The target is the anti-sigma factor antagonist from Streptosporangium subroseum.

Target sequence: MDDSAEPRFPLTAATRAGTLVMHAGGALDFEQAPRFQREIEAALATPRLSTLIIEVSQVSFWDSSGLSGLLVAFQQARTAGIHLILAGVDINLRRRLTITGLVHLFDIRPTLAHALQYPDSSPTA

Starting minibinder: MSKNERAMKELDEMLEKVLKKLAKEPREAQKELEELLKIAEEMKKNGELTEESYEFFKAQAKVLLEVVKERIKKE

A model of the two together, with the target as the first chain:
Amino acid sequence: MDDSAEPRFPLTAATRAGTLVMHAGGALDFEQAPRFQREIEAALATPRLSTLIIEVSQVSFWDSSGLSGLLVAFQQARTAGIHLILAGVDINLRRRLTITGLVHLFDIRPTLAHALQYPDSSPTA
Amino acid sequence: MSKNERAMKELDEMLEKVLKKLAKEPREAQKELEELLKIAEEMKKNGELTEESYEFFKAQAKVLLEVVKERIKKE
């Protein structure tokens, strides 16, 4: 008997083969970051996955644990040979990534639609 | 708030201060990350931090250490 609540990080398959979208929402803080990290790890284990898009427009708050969780996810994706894209990054998150010097590590797209349409157009340096 | 939640919140607050230094003071950030790892390990030994939370924090700190060491190498 499954007693878990509806997932906070639902996955949907994109029309393009090998692409999954994870939708993140709520506060990604020290309480939620471990779950966020585990859900990403599970998604990266998907057979034949080439691209994971994390849509973050519904995330209301990021603390250092949430930001560091994104870094761990990025490293896991690189190790697995999977392209990680962040979509829906708002001005506050972009500012946090910029002032910490981390923004250039991520492939950031303005919207989910952009990420789905141009999955290879913004390679990281 | 449980002891574990309090410890994680304290570590998060200290990590935030390190993140503010990451771009402009990478050598200081490295030193502080190494100290935070020692603090977290002590919290685990004292029962303030669970093994699971310690491993989560350690993974975060190690990725940040990799980033800062790479930045220092480019100097």

Binding has not been measured, and all structures and outcomes described here are computational predictions.

## Step 1: Leu64Phe/Val67Gly

The starting design is the first template, the best design so far. In its third helix, Leu64 rests against target Leu71, and Val67 grazes target Leu102 and Leu105. With both mutated, predicted binding is reduced. No reliable binding mode emerges, so neither mutation can be singled out, and both are dropped.

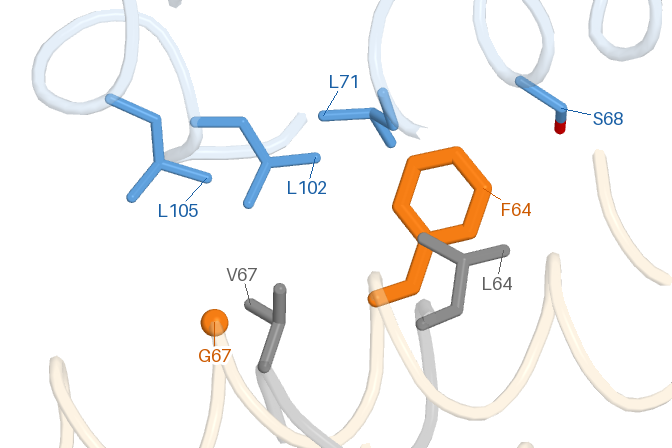
Leu64Phe/Val67Gly, with old side chains in gray, new ones in orange, and target Ser68, Leu71, Leu102 and Leu105 in blue. These views use one predicted model apiece and draw its polar contacts as dashes; the discussion ignores those that don't recur across predictions.

## Step 2: Glu16Ser/Leu64Val

Binder Glu16, in helix 1, forms a salt bridge with target Arg96, while Leu64 meets target Leu71. Predicted binding is essentially unchanged, and the template stays. The Ser16 backbone hydrogen-bonds to target Ser64, and Val64 only brushes target Ser68 and Leu71. The salt bridge appears dispensable in this combination.

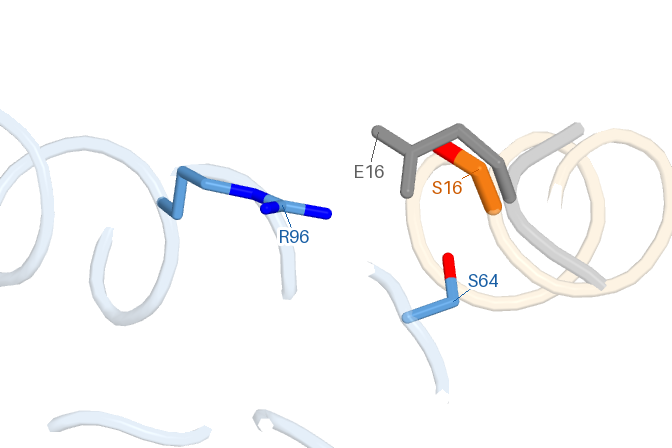
Glu16Ser beside target Ser64 and Arg96.

## Step 3: Glu16Lys

This mutation reverses the charge of the glutamate paired with target Arg96. The variant ranks worse and cannot be placed with confidence. Repulsion between lysine and arginine would explain why a neutral serine is tolerated where a positive charge is not.

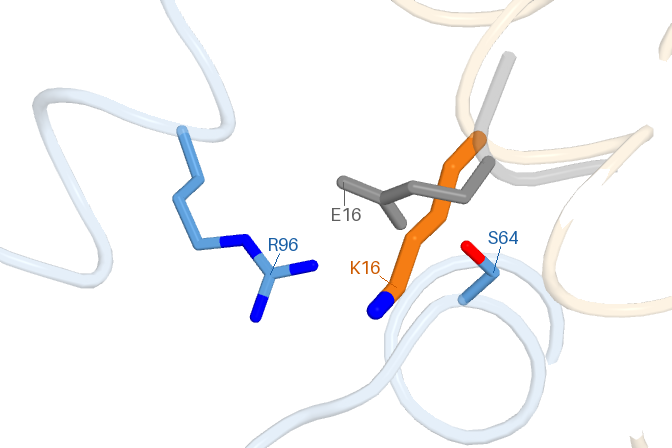
Glu16Lys beside target Ser64 and Arg96.

## Step 4: Ala59Val

Ala59, in binder helix 3, scarcely reaches target Val72. Predicted binding is greatly improved by valine, which enters the template. Val59 sits against target Val72, and binder Met8 gains contact with target Phe30. The added methyl groups probably fill a hydrophobic gap.

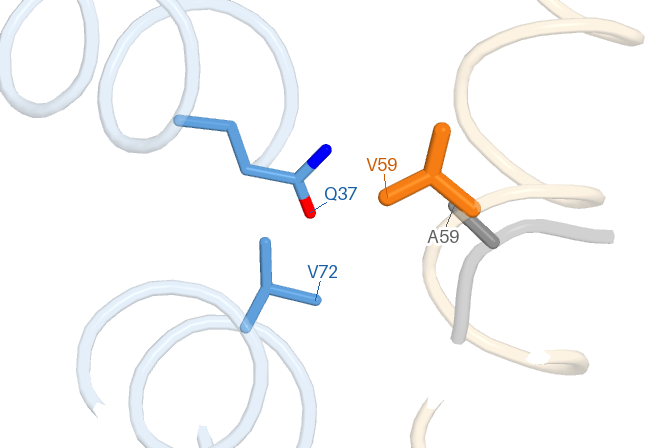
Ala59Val with target Gln37 and Val72.

## Step 5: Asp12Leu

Asp12, in binder helix 1, hydrogen-bonds to target Ser64 and Ser65 and lies against target Phe30 and the like-charged Asp63. The leucine variant is expected to be a much weaker binder. Leu12 touches target Phe30 and Ser65 and keeps a backbone hydrogen bond, but its side chain can form none, and binder Lys9 and Leu15 lose contacts. These losses seem to outweigh any relief of charge repulsion.

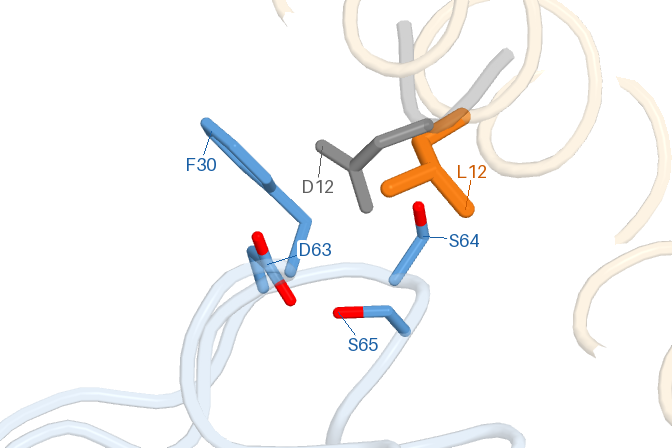
Asp12Leu among target Phe30, Asp63, Ser64 and Ser65.

## Step 6: Lys9Ser

Lys9, in binder helix 1, leans on target Phe30. Shortening it to serine is predicted to be very harmful. Ser9 still touches the ring, so the contacts do not explain the loss, although lysine's long hydrocarbon stem may cover it better.

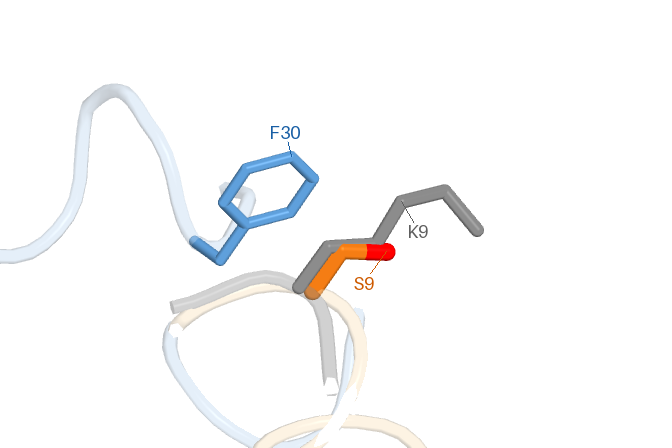
Lys9Ser next to target Phe30.

## Step 7: Leu19Ala

Farther along helix 1, binder Leu19 lies against target Ser64. With alanine, predicted binding is sharply reduced. The complex has no dependable arrangement, perhaps because the small side chain leaves a cavity in the interface.

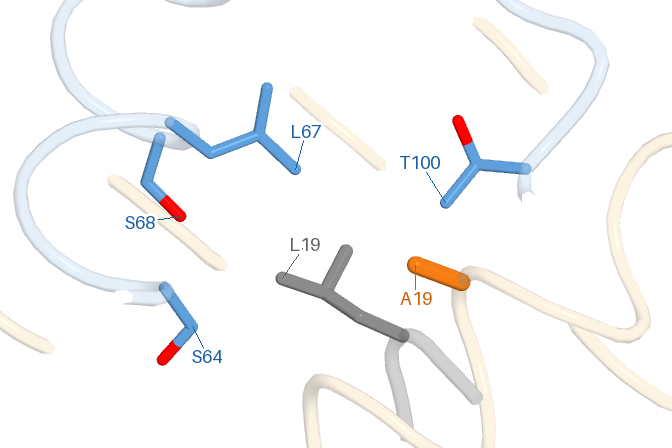
Leu19Ala with target Ser64, Leu67, Ser68 and Thr100.

## Step 8: Glu16Gln/Leu64Ala

Template Glu16 touches target Ser64 and pairs with target Arg96, while Leu64 contacts target Leu71. The double mutant ranks far worse, and its placement is uncertain. Since step 2 tolerates a neutral residue at 16, trimming Leu64 to alanine is a plausible cause, but the two effects are not separated.

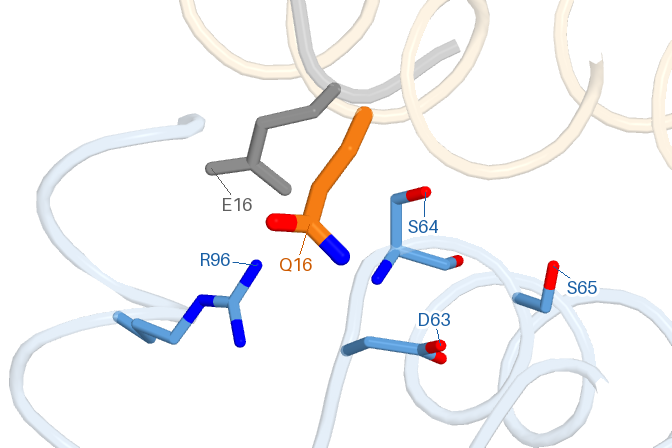
Glu16Gln, overlaid on the template's pose, with target Asp63, Ser64, Ser65 and Arg96.

## Step 9: Glu5Val/Leu64Phe

Glu5, in binder helix 1, sits near the like-charged target Glu31, and Leu64 again starts against target Leu71. Together the mutations are predicted to be harmful. Val5 reaches target Phe30, and Phe64 meets target Ser68 and Leu71, but binder Val59 and Val67 lose their packing. The bulky ring, also present in step 1, may disturb the seating of helix 3.

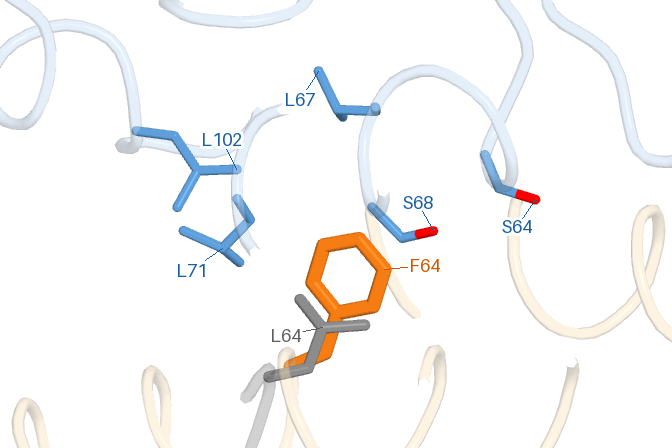
Leu64Phe among target Ser64, Leu67, Ser68, Leu71 and Leu102.

## Step 10: Arg71Thr

Near the end of helix 3, binder Arg71 hydrogen-bonds to the backbone of target Thr100 and Gly101. Predicted binding is greatly reduced by threonine. Thr71 makes no lasting contact, probably being too short to reach the target.

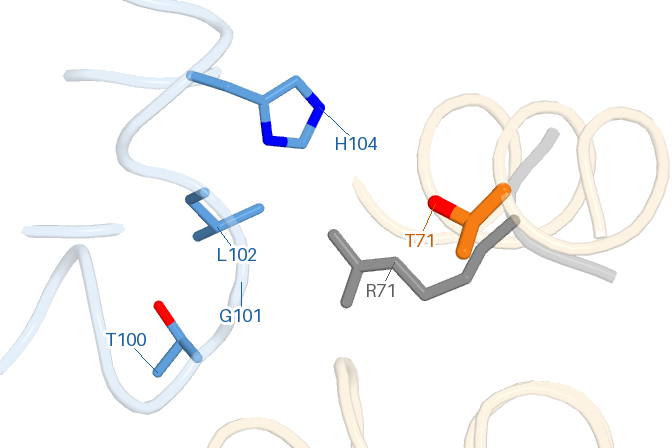
Arg71Thr with target Thr100, Gly101, Leu102 and His104.

## Step 11: Phe56Asn

Phe56, in binder helix 3, covers target Ala33, Pro34 and Gln37. The asparagine variant ranks far worse. Asn56 retains only the proline contact, and binder Lys9 leaves target Phe30. A new salt bridge from binder Glu52 to target Arg38 apparently cannot repay the lost packing.

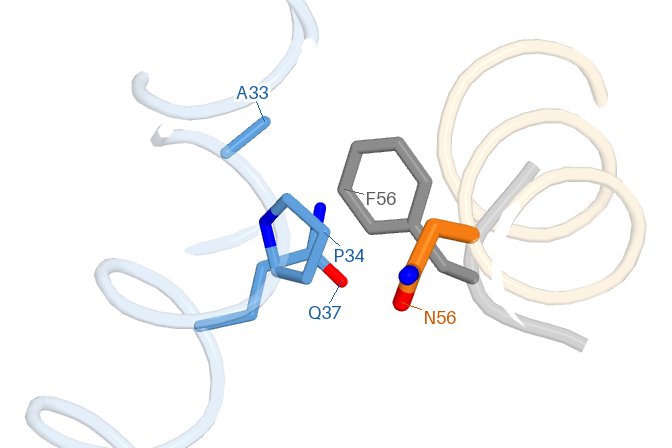
Phe56Asn with target Ala33, Pro34 and Gln37.

## Step 12: Asp12His/Gln60Ile

Binder Asp12 bonds to target Ser64 and Ser65, close to target Asp63. Gln60, in binder helix 3, hydrogen-bonds to target Gln37 and Ser65 and touches target Ser68 and Val72. The double mutant is expected to be a stronger binder and becomes the template.

His12 packs against target Ser64 and Ser65 and hydrogen-bonds to target Ser68, while Ile60 preserves the glutamine's packing. Binder Phe56 moves from target Ala33 and Pro34 to Ser68 and Val72. Histidine may relieve repulsion while staying polar, unlike leucine, and isoleucine may suit target Val72, but neither mutation is tested alone.

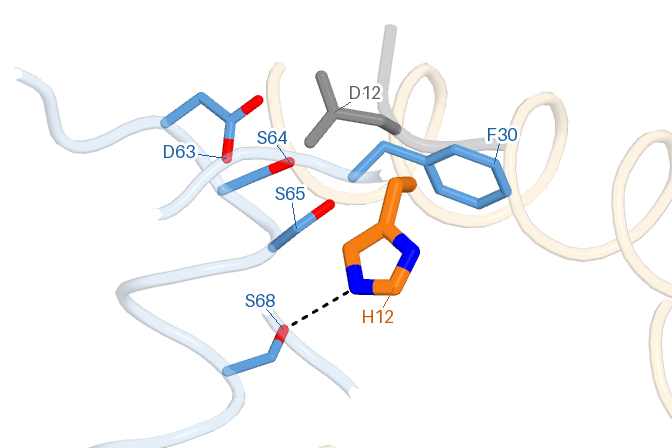
Asp12His among target Phe30, Asp63, Ser64, Ser65 and Ser68.

## Step 13: Phe56Asn

Binder Phe56 now contacts target Gln37, Ser68 and Val72. In this setting predicted binding is improved by asparagine, which joins the template. Asn56 hydrogen-bonds to target Gln37, and binder Glu16 gains a bond to the backbone of target Ser64. Asparagine may replace Gln60 as the partner of target Gln37, which would explain the contrast with step 11: a mutation's value depends on its neighbors.

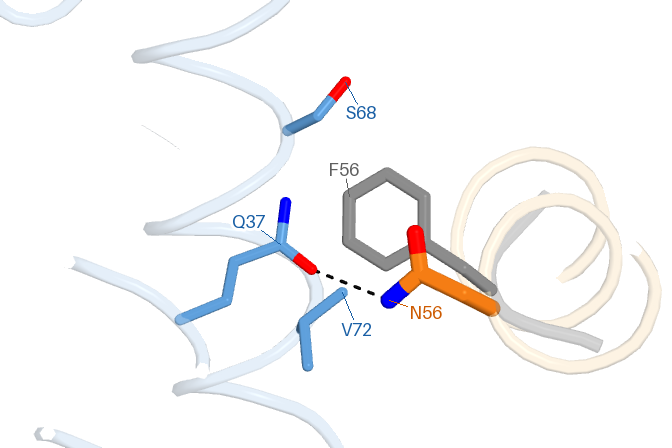
Phe56Asn with target Gln37, Ser68 and Val72.

## Step 14: Ala23Ile/Val63Gly

Ala23, in binder helix 1, skims target Ile99, Thr100 and Gly101, while Val63, in helix 3, rests on target Phe74 and Gln75. The result is expected to be a far weaker binder. The binder shifts, with Ile23 against target Leu102 and Leu105 and Gly63 just reaching target Val72. Added bulk at 23 could displace it, while glycine removes packing and tends to destabilize helices.

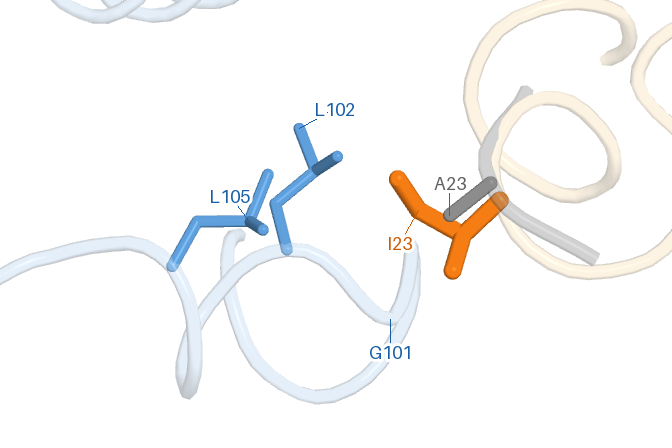
Ala23Ile, with the old binder overlaid on the new pose, near target Gly101, Leu102 and Leu105.

## Step 15: Glu66Lys

Glu66, in binder helix 3, forms a salt bridge with target Arg78. Reversing its charge is predicted to be very harmful. No convincing complex results, most likely because an attraction becomes a repulsion.

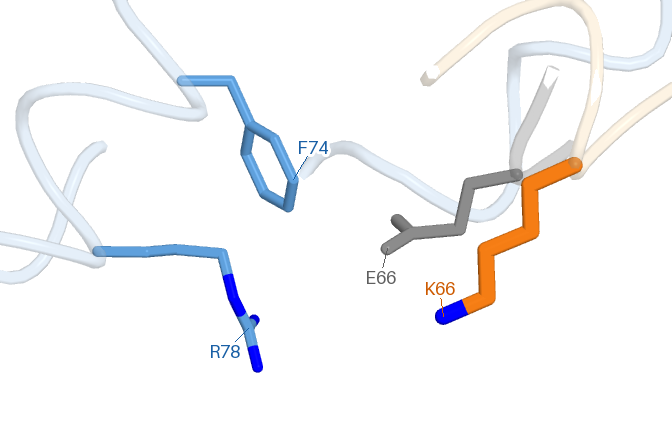
Glu66Lys beside target Phe74 and Arg78.

## Step 16: Glu52Lys/Glu70Gln

Neither of these glutamates in binder helix 3 consistently touches the target. The variant ranks about the same and is not kept. Both new residues also stay clear, which probably explains why their charge matters little.

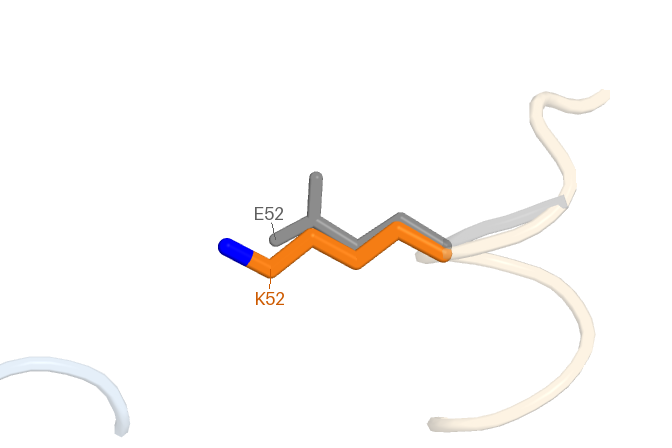
Glu52Lys, with no target residue close enough to draw.

## Step 17: Lys74Glu

Lys74, at the end of binder helix 3, has no regular partner on the target. The mutation is predicted to be harmless but brings no gain, so the template stands. Glu74 likewise seems to lie outside the interface.

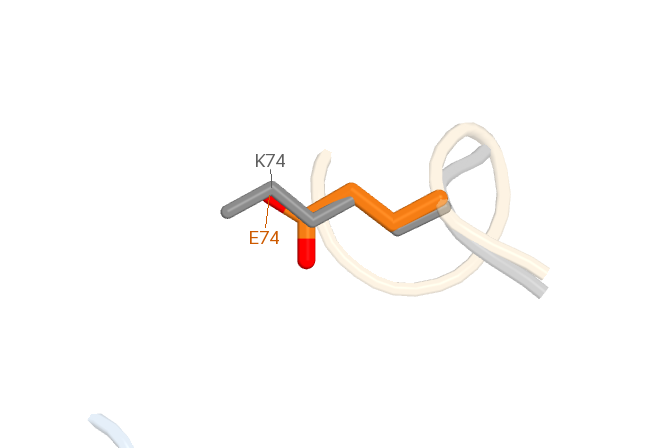
Lys74Glu, with no target residue near enough to show.

## Step 18: Arg71Phe

In the current template, binder Arg71 no longer holds a persistent target contact. With phenylalanine, predicted binding is greatly reduced, and the binder has no reliable placement. The contacts do not explain this, although it agrees with step 10 in favoring arginine.

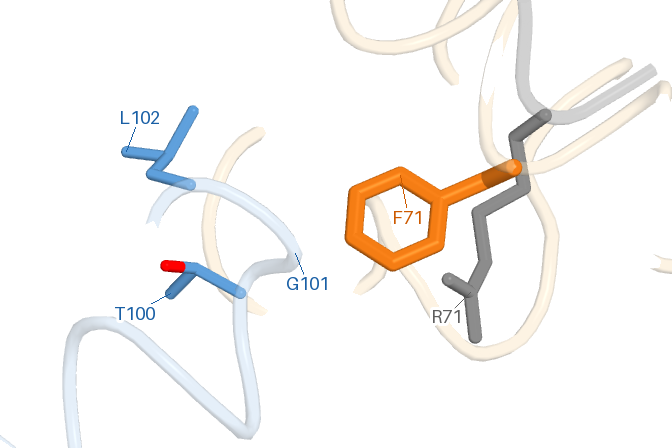
Arg71Phe, overlaid on the template's pose, with target Thr100, Gly101 and Leu102.

## The resulting design

The best design is the template from step 13, carrying Asp12His/Phe56Asn/Ala59Val/Gln60Ile. It ranks far better than the start, and its interface is predicted with confidence.

Final sequence: MSKNERAMKELHEMLEKVLKKLAKEPREAQKELEELLKIAEEMKKNGELTEESYENFKVIAKVLLEVVKERIKKE

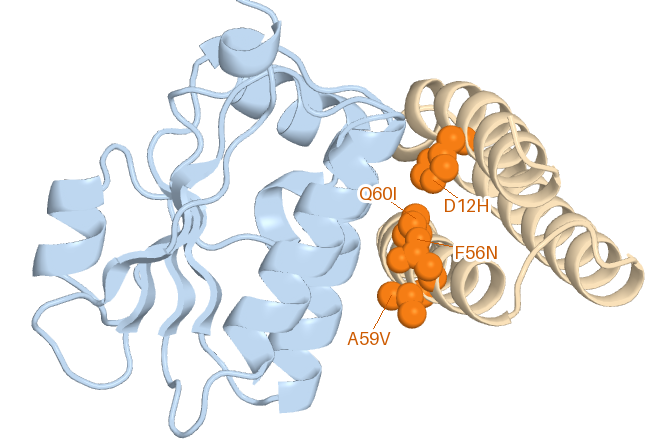
The final complex, with the target pale blue, the binder pale orange and the mutated side chains as orange spheres.

The predictions favor a binder that engages this target with two helices. On helix 3 they favor medium-sized aliphatic side chains: Val59 and Ile60 against target Val72, Val63 against target Phe74 and Gln75, and Leu64 and Val67 over target Leu71, Leu102 and Leu105. Polar residues flank this strip. Glu66 pairs with target Arg78, and Asn56 bonds to target Gln37, though asparagine is preferred to phenylalanine only once His12 and Ile60 are present.

On helix 1 they favor long side chains, Met8 and Lys9, over target Phe30, a hydrogen-bonding residue at 12 beside target Ser64 and Ser65, and leucine at 19. They disfavor lysine at binder positions 16 and 66, opposite the target's arginines, as well as shortening Lys9 or Leu19 and replacing Arg71. Glycine at 63 or 67 and alanine or phenylalanine at 64 also look unfavorable, although that evidence comes only from double mutants.